# Fitting a nanobody to a DUF370 surface

The site posed a problem of mixed chemistry: nonpolar side chains such as Val19, Leu36 and Leu58 lay near aromatic rings and the charged stretch Arg60, Asp61 and Lys62. A binder had to cover the greasy surface while accommodating those charges. The target was a DUF370 domain-containing protein from a Candidatus Fermentithermobacillaceae bacterium.

Target sequence: MAPWIPLDSGHVIHEGDIVAVIDWTQGKASRANRELVSYARAHGFLIEEGNDPKSLVLTRDKVFLLRASTRSIRKKMDRT

Starting nanobody: EVQLVESGGGLVQAGGSLRLSCVASGITDGGDWMAWYRQPPGNERDWVATIVGSLTFYADSVKGRFTVSRDNAKNTLYLQMNSLEPEDTATYYCWDELHKIWGQGTLVTVSS

In silico complex, binder last:
Amino acid sequence: MAPWIPLDSGHVIHEGDIVAVIDWTQGKASRANRELVSYARAHGFLIEEGNDPKSLVLTRDKVFLLRASTRSIRKKMDRT
Amino acid sequence: EVQLVESGGGLVQAGGSLRLSCVASGITDGGDWMAWYRQPPGNERDWVATIVGSLTFYADSVKGRFTVSRDNAKNTLYLQMNSLEPEDTATYYCWDELHKIWGQGTLVTVSS
């Protein structure tokens, strides 16, 4: 079974639903990634964890902005 | 109301190529987040590829062989499938995340 990544908001990210893990640290967000976040926010698909997120996780149906780094998230996925 | 119609499926030899199309019809002011899924015979529907804005993402099993793209002027999503393998045999479905709708599916059969 694929692992679960629980969030402070009570949401859970299932590893098998992850489409992409993208660096969101300040100054690194591409125009395309900023547009994705804007789209998700406008349509209620965005879940944002606190201030100054470090990563963007795209799943099959949601966009998550997380405080955890992309390295940290990938490490959790590898510990399955 | 948006409707999705897939086409381009058929019988093809292993190593061959097919291009699938998904035409959005009706009132079409969505389609920024679309995906292809496939359902092999007797199996669950599996994710294949996603396009959102200008970004594209692929399942590991199809990376380097499949390319998703779209033509906004034609309201059409494409899936270019190259180097096809028998394991790619499935009914392929188009998905629109905003409207939560599926197309009817188009059958791809890859013979060895």
């Amino acid at each position: 079974m694929a692992p679960w990544i629980p969030l402070d908001s009570g949401h859970v990210i299932h590893e098998g639903d992850i489409v992409a893990v993208i660096d969101w640290t300040q100054g690194k967000a591409s125009r395309a990634n900023r547009e994705l976040v804007s789209y998700a926010r406008a349509h209620g698909f965005l879940i944002e964890e606190g201030n100054d997120p470090k990563s963007l996780v795209l799943t099959r149906d949601k966009v998550f902005l997380l405080r955890a780094s992309t390295r940290s998230i990938r490490k959790k996925m590898d510990r399955t | 109301e948006v409707q999705l119609v897939e086409s381009g499926g058929g019988l093809v030899q292993a190593g061959g190529s097919l291009r699938l199309s998904c035409v959005a019809s009706g009132i079409t002011d969505g389609g920024d987040w679309m995906a292809w899924y496939r359902q092999p015979p007797g199996n669950e529907r599996d994710w294949v590829a996603t396009i959102v804005g200008s970004l594209t993402f692929y399942a590991d099993s199809v990376k380097g062989r499949f390319t998703v793209s779209r033509d906004n002027a034609k309201n059409t999503l494409y899936l270019q499938m190259n180097s096809l393998e028998p394991e790619d045999t499935a009914t392929y479905y188009c998905w629109d995340e905003l409207h939560k709708i599926w197309g009817q599916g188009t059958l791809v059969t890859v013979s060895s």

All structures and binding verdicts here came from computation, not experiment. Numbering runs sequentially along each chain, without an antibody scheme, and every substitution belongs to the binder.

## 1. S54Y and L55E

With S54Y and L55E in CDR2, computed binding went down sharply, and no reliable pose emerged. Leu55 had rested against target Ala32, Asn33 and Leu36, while Ser54 grazed Ala32. A carboxylate may have suited that largely nonpolar patch poorly, though the substitutions were not separated.

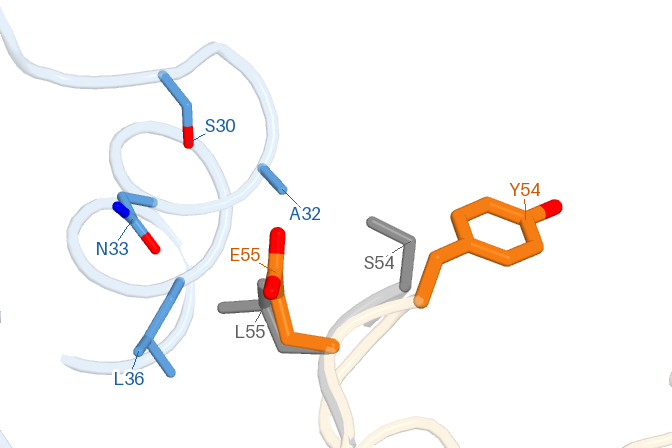
S54Y and L55E overlaid on the earlier pose near target Ala32, Asn33 and Leu36, with old side chains gray, new ones orange and target residues blue. Only one of the repeated predictions is pictured each time, with dashes for its possible hydrogen bonds; a bond that most other predictions lack is treated as absent in the text.

## 2. E97R and L98P

The CDR3 pair E97R and L98P brought a large predicted gain and became the running best. Arg97 kept glutamate's contacts with target Phe45 and Asp61 and hydrogen-bonded to the Asp61 backbone, despite the like charge of nearby Lys62. Pro98 largely gave up leucine's packing on target His43 and Phe45, while binder Trp33 and Trp95 reached target Arg60. Removing an acid beside Asp61 or stiffening the loop could each have helped.

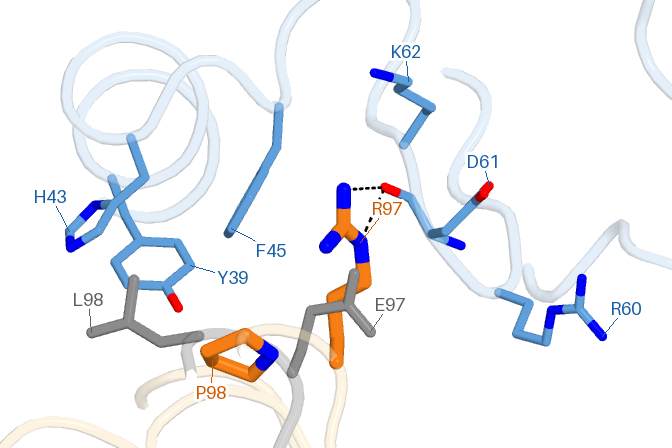
E97R and L98P near target Phe45, Arg60, Asp61 and Lys62.

## 3. F57K

F57K in CDR2 left computed binding about level. Lysine retained the ring's contacts with target Val19, Ala20 and Ile22, presumably through its methylenes, but lost Leu58. Binder Ser54 gained a hydrogen bond to target Glu35. Phe57 stayed.

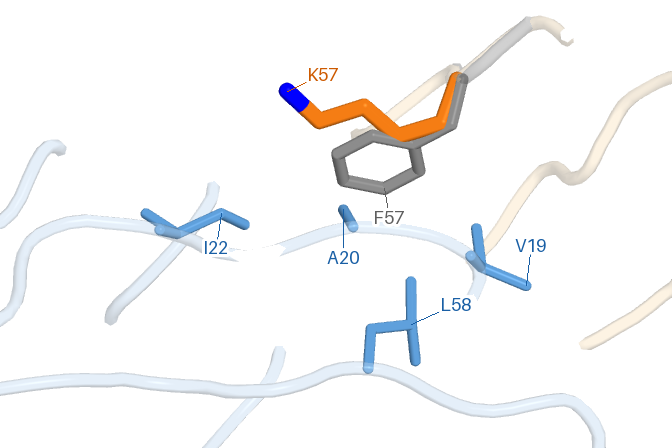
F57K beside target Val19, Ala20, Ile22 and Leu58.

## 4. L55K

The L55K candidate was predicted to bind much more weakly. Lysine kept target Ala32 and hydrogen-bonded to Asn33 but lost Leu36, and binder Trp33 and Trp95 let go of target Arg60. A polar bond apparently could not replace leucine's nonpolar fit.

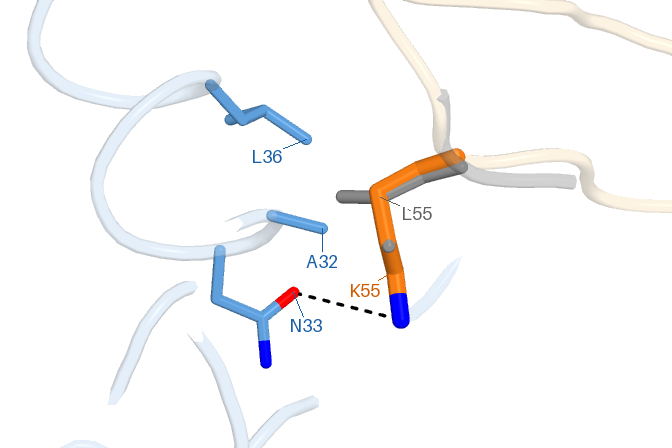
L55K beside target Ala32, Asn33 and Leu36.

## 5. T50D, V52A and R97N

Together, T50D, V52A and R97N came out far behind in the prediction, without a dependable pose. They put an acid near target Val19, trimmed the valine covering Leu36 and Tyr39, and shortened the side chain against Phe45 and Asp61. Any could have contributed.

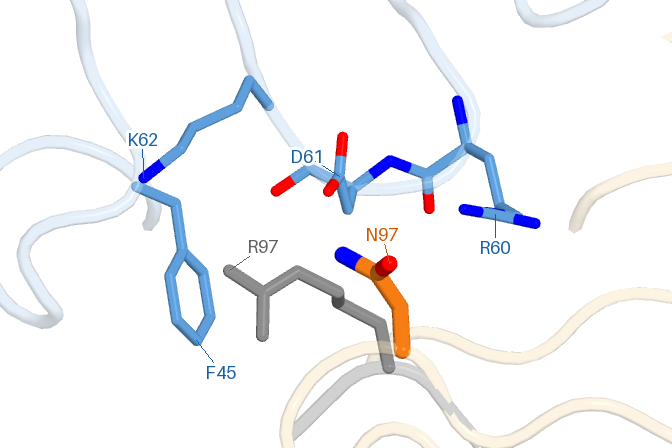
R97N overlaid on the earlier pose near target Phe45 and Asp61.

## 6. D32G

D32G in CDR1 outperformed the running best in silico and was carried forward. Glycine only brushed target Tyr39, where aspartate had packed, but the backbone of binder Trp33 now hydrogen-bonded to that tyrosine. Binder Trp47 and Pro98 settled against target Arg60 and Phe45, respectively, although Trp95 lost its hydrogen bond to Arg60. Glycine's flexibility may have let the loop seat better.

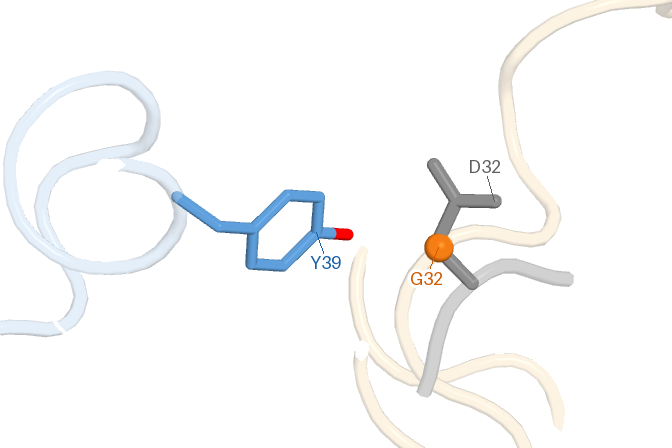
D32G beside target Tyr39.

## 7. T56K

T56K made no appreciable difference to predicted binding and was set aside. Neither side chain at this CDR2 position touched the target consistently. Binder Trp33's hydrogen bond and Val52's packing, both with target Tyr39, disappeared at no evident cost.

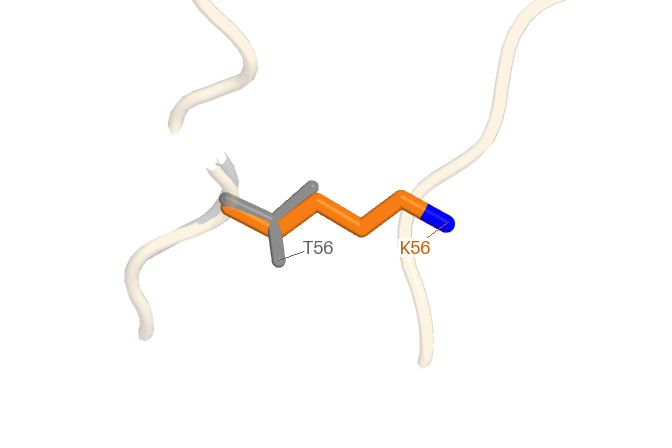
T56K, with no target residue close enough to draw.

## 8. S54Y and F57Y

Combining S54Y with F57Y produced a predicted loss. Tyr54 packed against and hydrogen-bonded to target Glu35, which serine had only skimmed, but Tyr57 lost phenylalanine's contact with Ile22. Binder Trp47 and Pro98 also shed contacts. A hydroxyl may have fitted the greasy patch poorly, though neither tyrosine was tested alone.

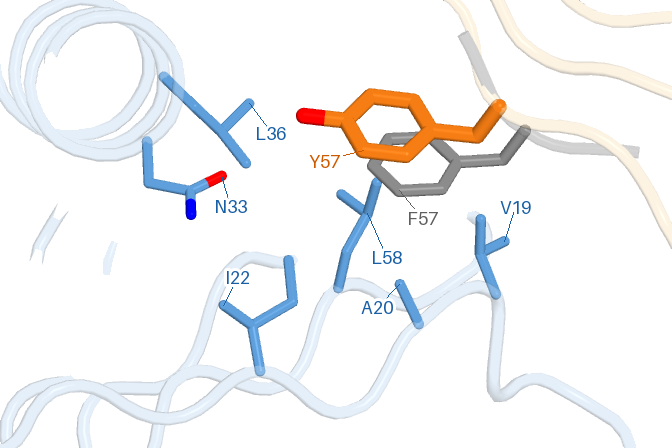
F57Y among target Val19, Ala20, Ile22 and Leu58.

## 9. L55A and R97Q

The candidate carrying L55A and R97Q underperformed in silico. Ala55 still met target Ala32 and Leu36, and Gln97 preserved arginine's packing and hydrogen bond. Binder Trp33 lost its hydrogen bond to target Tyr39, but other contacts formed, leaving no clear explanation. Smaller side chains perhaps buried less surface.

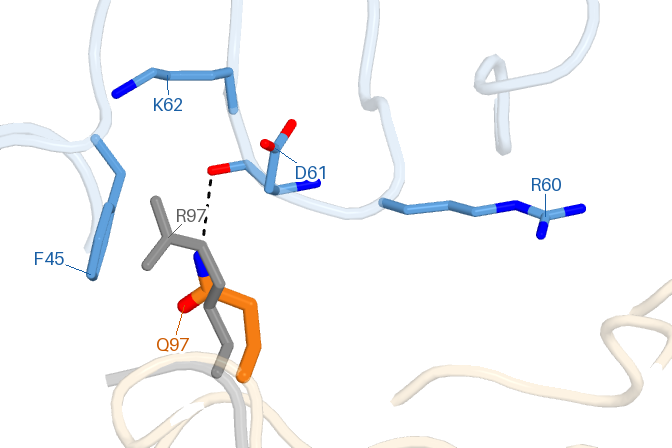
R97Q near target Phe45, Asp61 and Lys62.

## 10. F57M, W95I and R97Y

Computed binding fell steeply with F57M, W95I and R97Y, and no trustworthy pose was found. The candidate removed one ring from target Val19, Ala20, Ile22 and Leu58, removed another from the edge of Arg60 and Asp61, and put a rigid ring in place of flexible arginine. Their effects could not be disentangled.

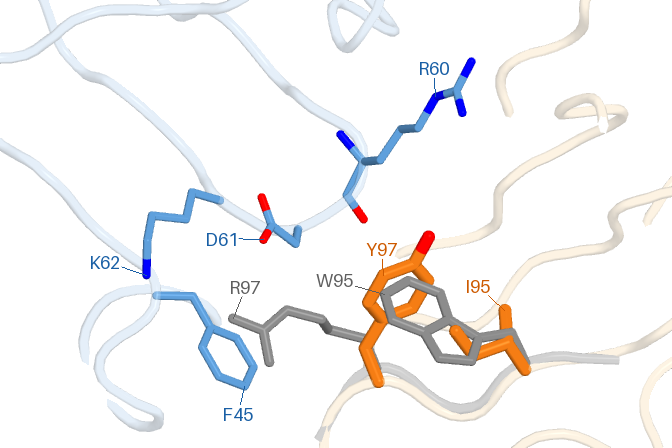
W95I and R97Y overlaid on the earlier pose near target Phe45, Arg60 and Asp61.

## 11. T50V, G53V and T56K

T50V, G53V and T56K in CDR2 were together predicted to bind more tightly, making a new running best. None of these positions had held a steady contact. Now Val50 packed against target Val19 and Val53 against Tyr39, although binder Trp47 lost target Arg60. Lys56 remained out of contact and had been neutral alone, so the valines' added nonpolar coverage was the likelier cause.

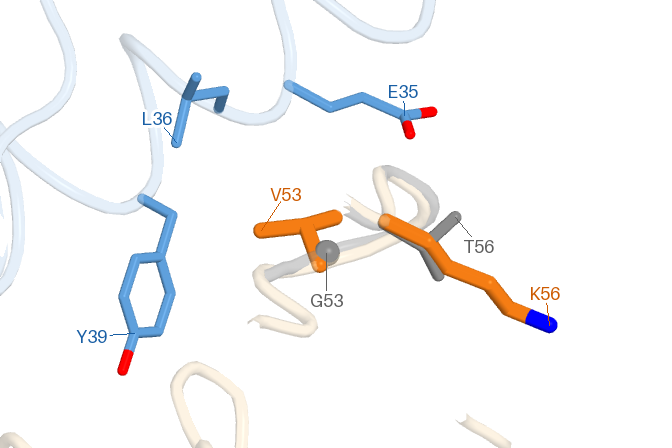
G53V and T56K, with target Glu35, Leu36 and Tyr39.

## 12. V53A and R97S

V53A with R97S gave a large predicted loss. Ala53 touched target Glu35 instead of Tyr39, while Ser97 lost the Phe45 packing and the hydrogen bond to Asp61. New polar links, including a salt bridge from binder Lys100 to target Asp61, apparently did not compensate.

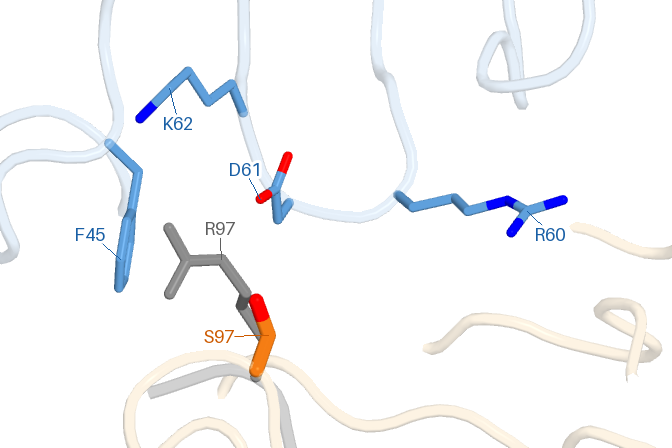
R97S near target Phe45, Arg60 and Asp61.

## 13. W33H, V53W and R97S

The combination of W33H, V53W and R97S fell far behind in the prediction, with no credible pose. Trp33 in CDR1 had spanned target Tyr39, Phe45, Leu58 and Arg60 through Val63. Histidine offered a smaller ring, Trp53 may have crowded target Tyr39, and serine again shortened position 97, so the cause remained ambiguous.

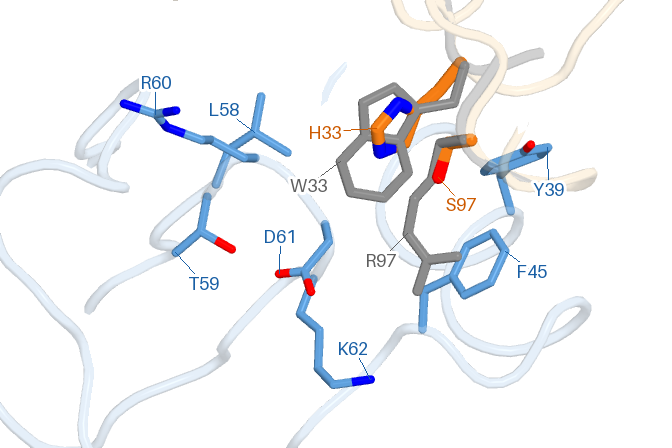
W33H and R97S overlaid on the earlier pose near target Tyr39, Phe45, Leu58 and Asp61.

## 14. W33D

W33D alone was predicted to bind far more weakly, and its pose was uncertain. A small acid replaced the broad indole in a partly hydrophobic pocket beside target Asp61. Lost packing and charge repulsion were both plausible causes.

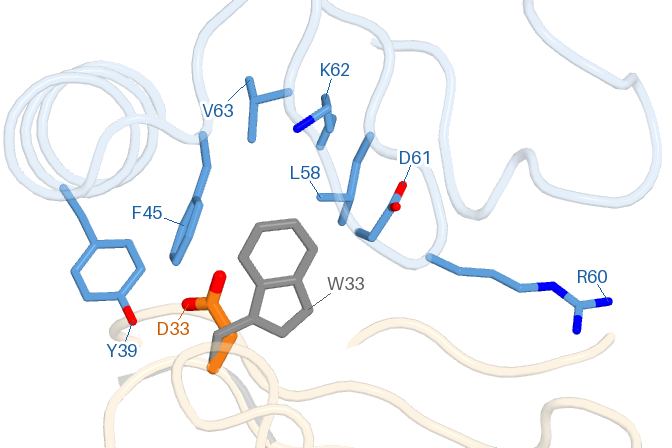
W33D overlaid on the earlier pose among target Tyr39, Phe45, Leu58, Asp61 and Val63.

## 15. S54R, L55V and R97D

S54R, L55V and R97D underperformed badly in silico. Arg54 formed a salt bridge with target Glu35 but approached the like-charged Arg31. Val55 kept leucine's partners, while binder Val52 lost target Tyr39. Asp97 made only glancing contact with target Phe45, Arg60 and Asp61, suggesting that a short acid fitted poorly there.

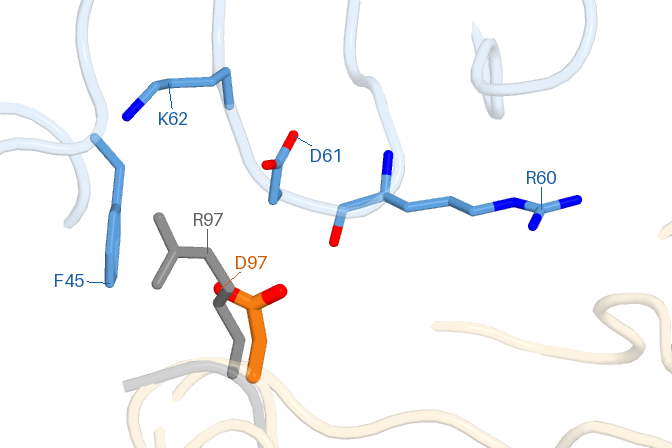
R97D near target Phe45, Arg60 and Asp61.

## 16. R97M

R97M came out roughly even in the prediction, so Arg97 remained. Methionine kept the packing on target Phe45 and Asp61, dropping both the hydrogen bond and the like-charge pairing with Lys62. Binder Tyr37 lost target Arg60. Reach and packing thus seemed more important here than positive charge.

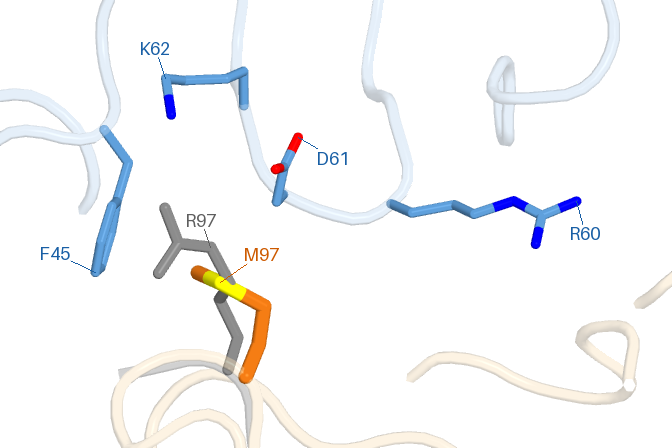
R97M near target Phe45, Asp61 and Lys62.

## What the predictions favored

The best design was candidate 11, carrying D32G, T50V, G53V, T56K, E97R and L98P. It had a confidently modelled interface and was predicted to bind far more tightly than the start.

Final sequence: EVQLVESGGGLVQAGGSLRLSCVASGITDGGGWMAWYRQPPGNERDWVAVIVVSLKFYADSVKGRFTVSRDNAKNTLYLQMNSLEPEDTATYYCWDRPHKIWGQGTLVTVSS

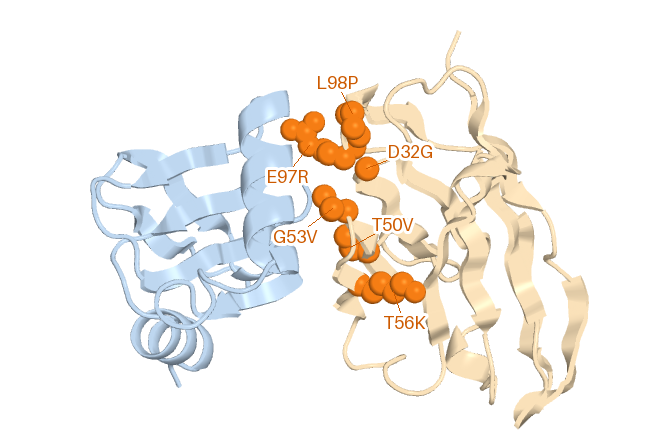
The final complex, with the target pale blue, the binder pale orange and side chains differing from the start as orange spheres.

The predictions favored a broad aromatic, Trp33, against target Tyr39, Phe45, Leu58 and the Arg60 loop, with glycine preceding it. They also favored a largely nonpolar CDR2: Val50 on target Val19, Val52 and Val53 on Tyr39, and Leu55 on Ala32 and Leu36. Phe57 covered target Val19, Ala20, Ile22 and Leu58, though lysine was tolerated, as it was at position 56.

Position 97 did best with a long, flexible arginine or methionine against target Phe45 and Asp61, alongside binder Pro98. From the framework, Trp47 covered target Val19, while Tyr37 packed against target Arg60 and Asp46 formed a salt bridge with it.

The predictions argued against an acid at position 33, charge at 55 and, less directly, short polar side chains at 97. Trading nonpolar packing for a new hydrogen bond or salt bridge generally brought no computed benefit.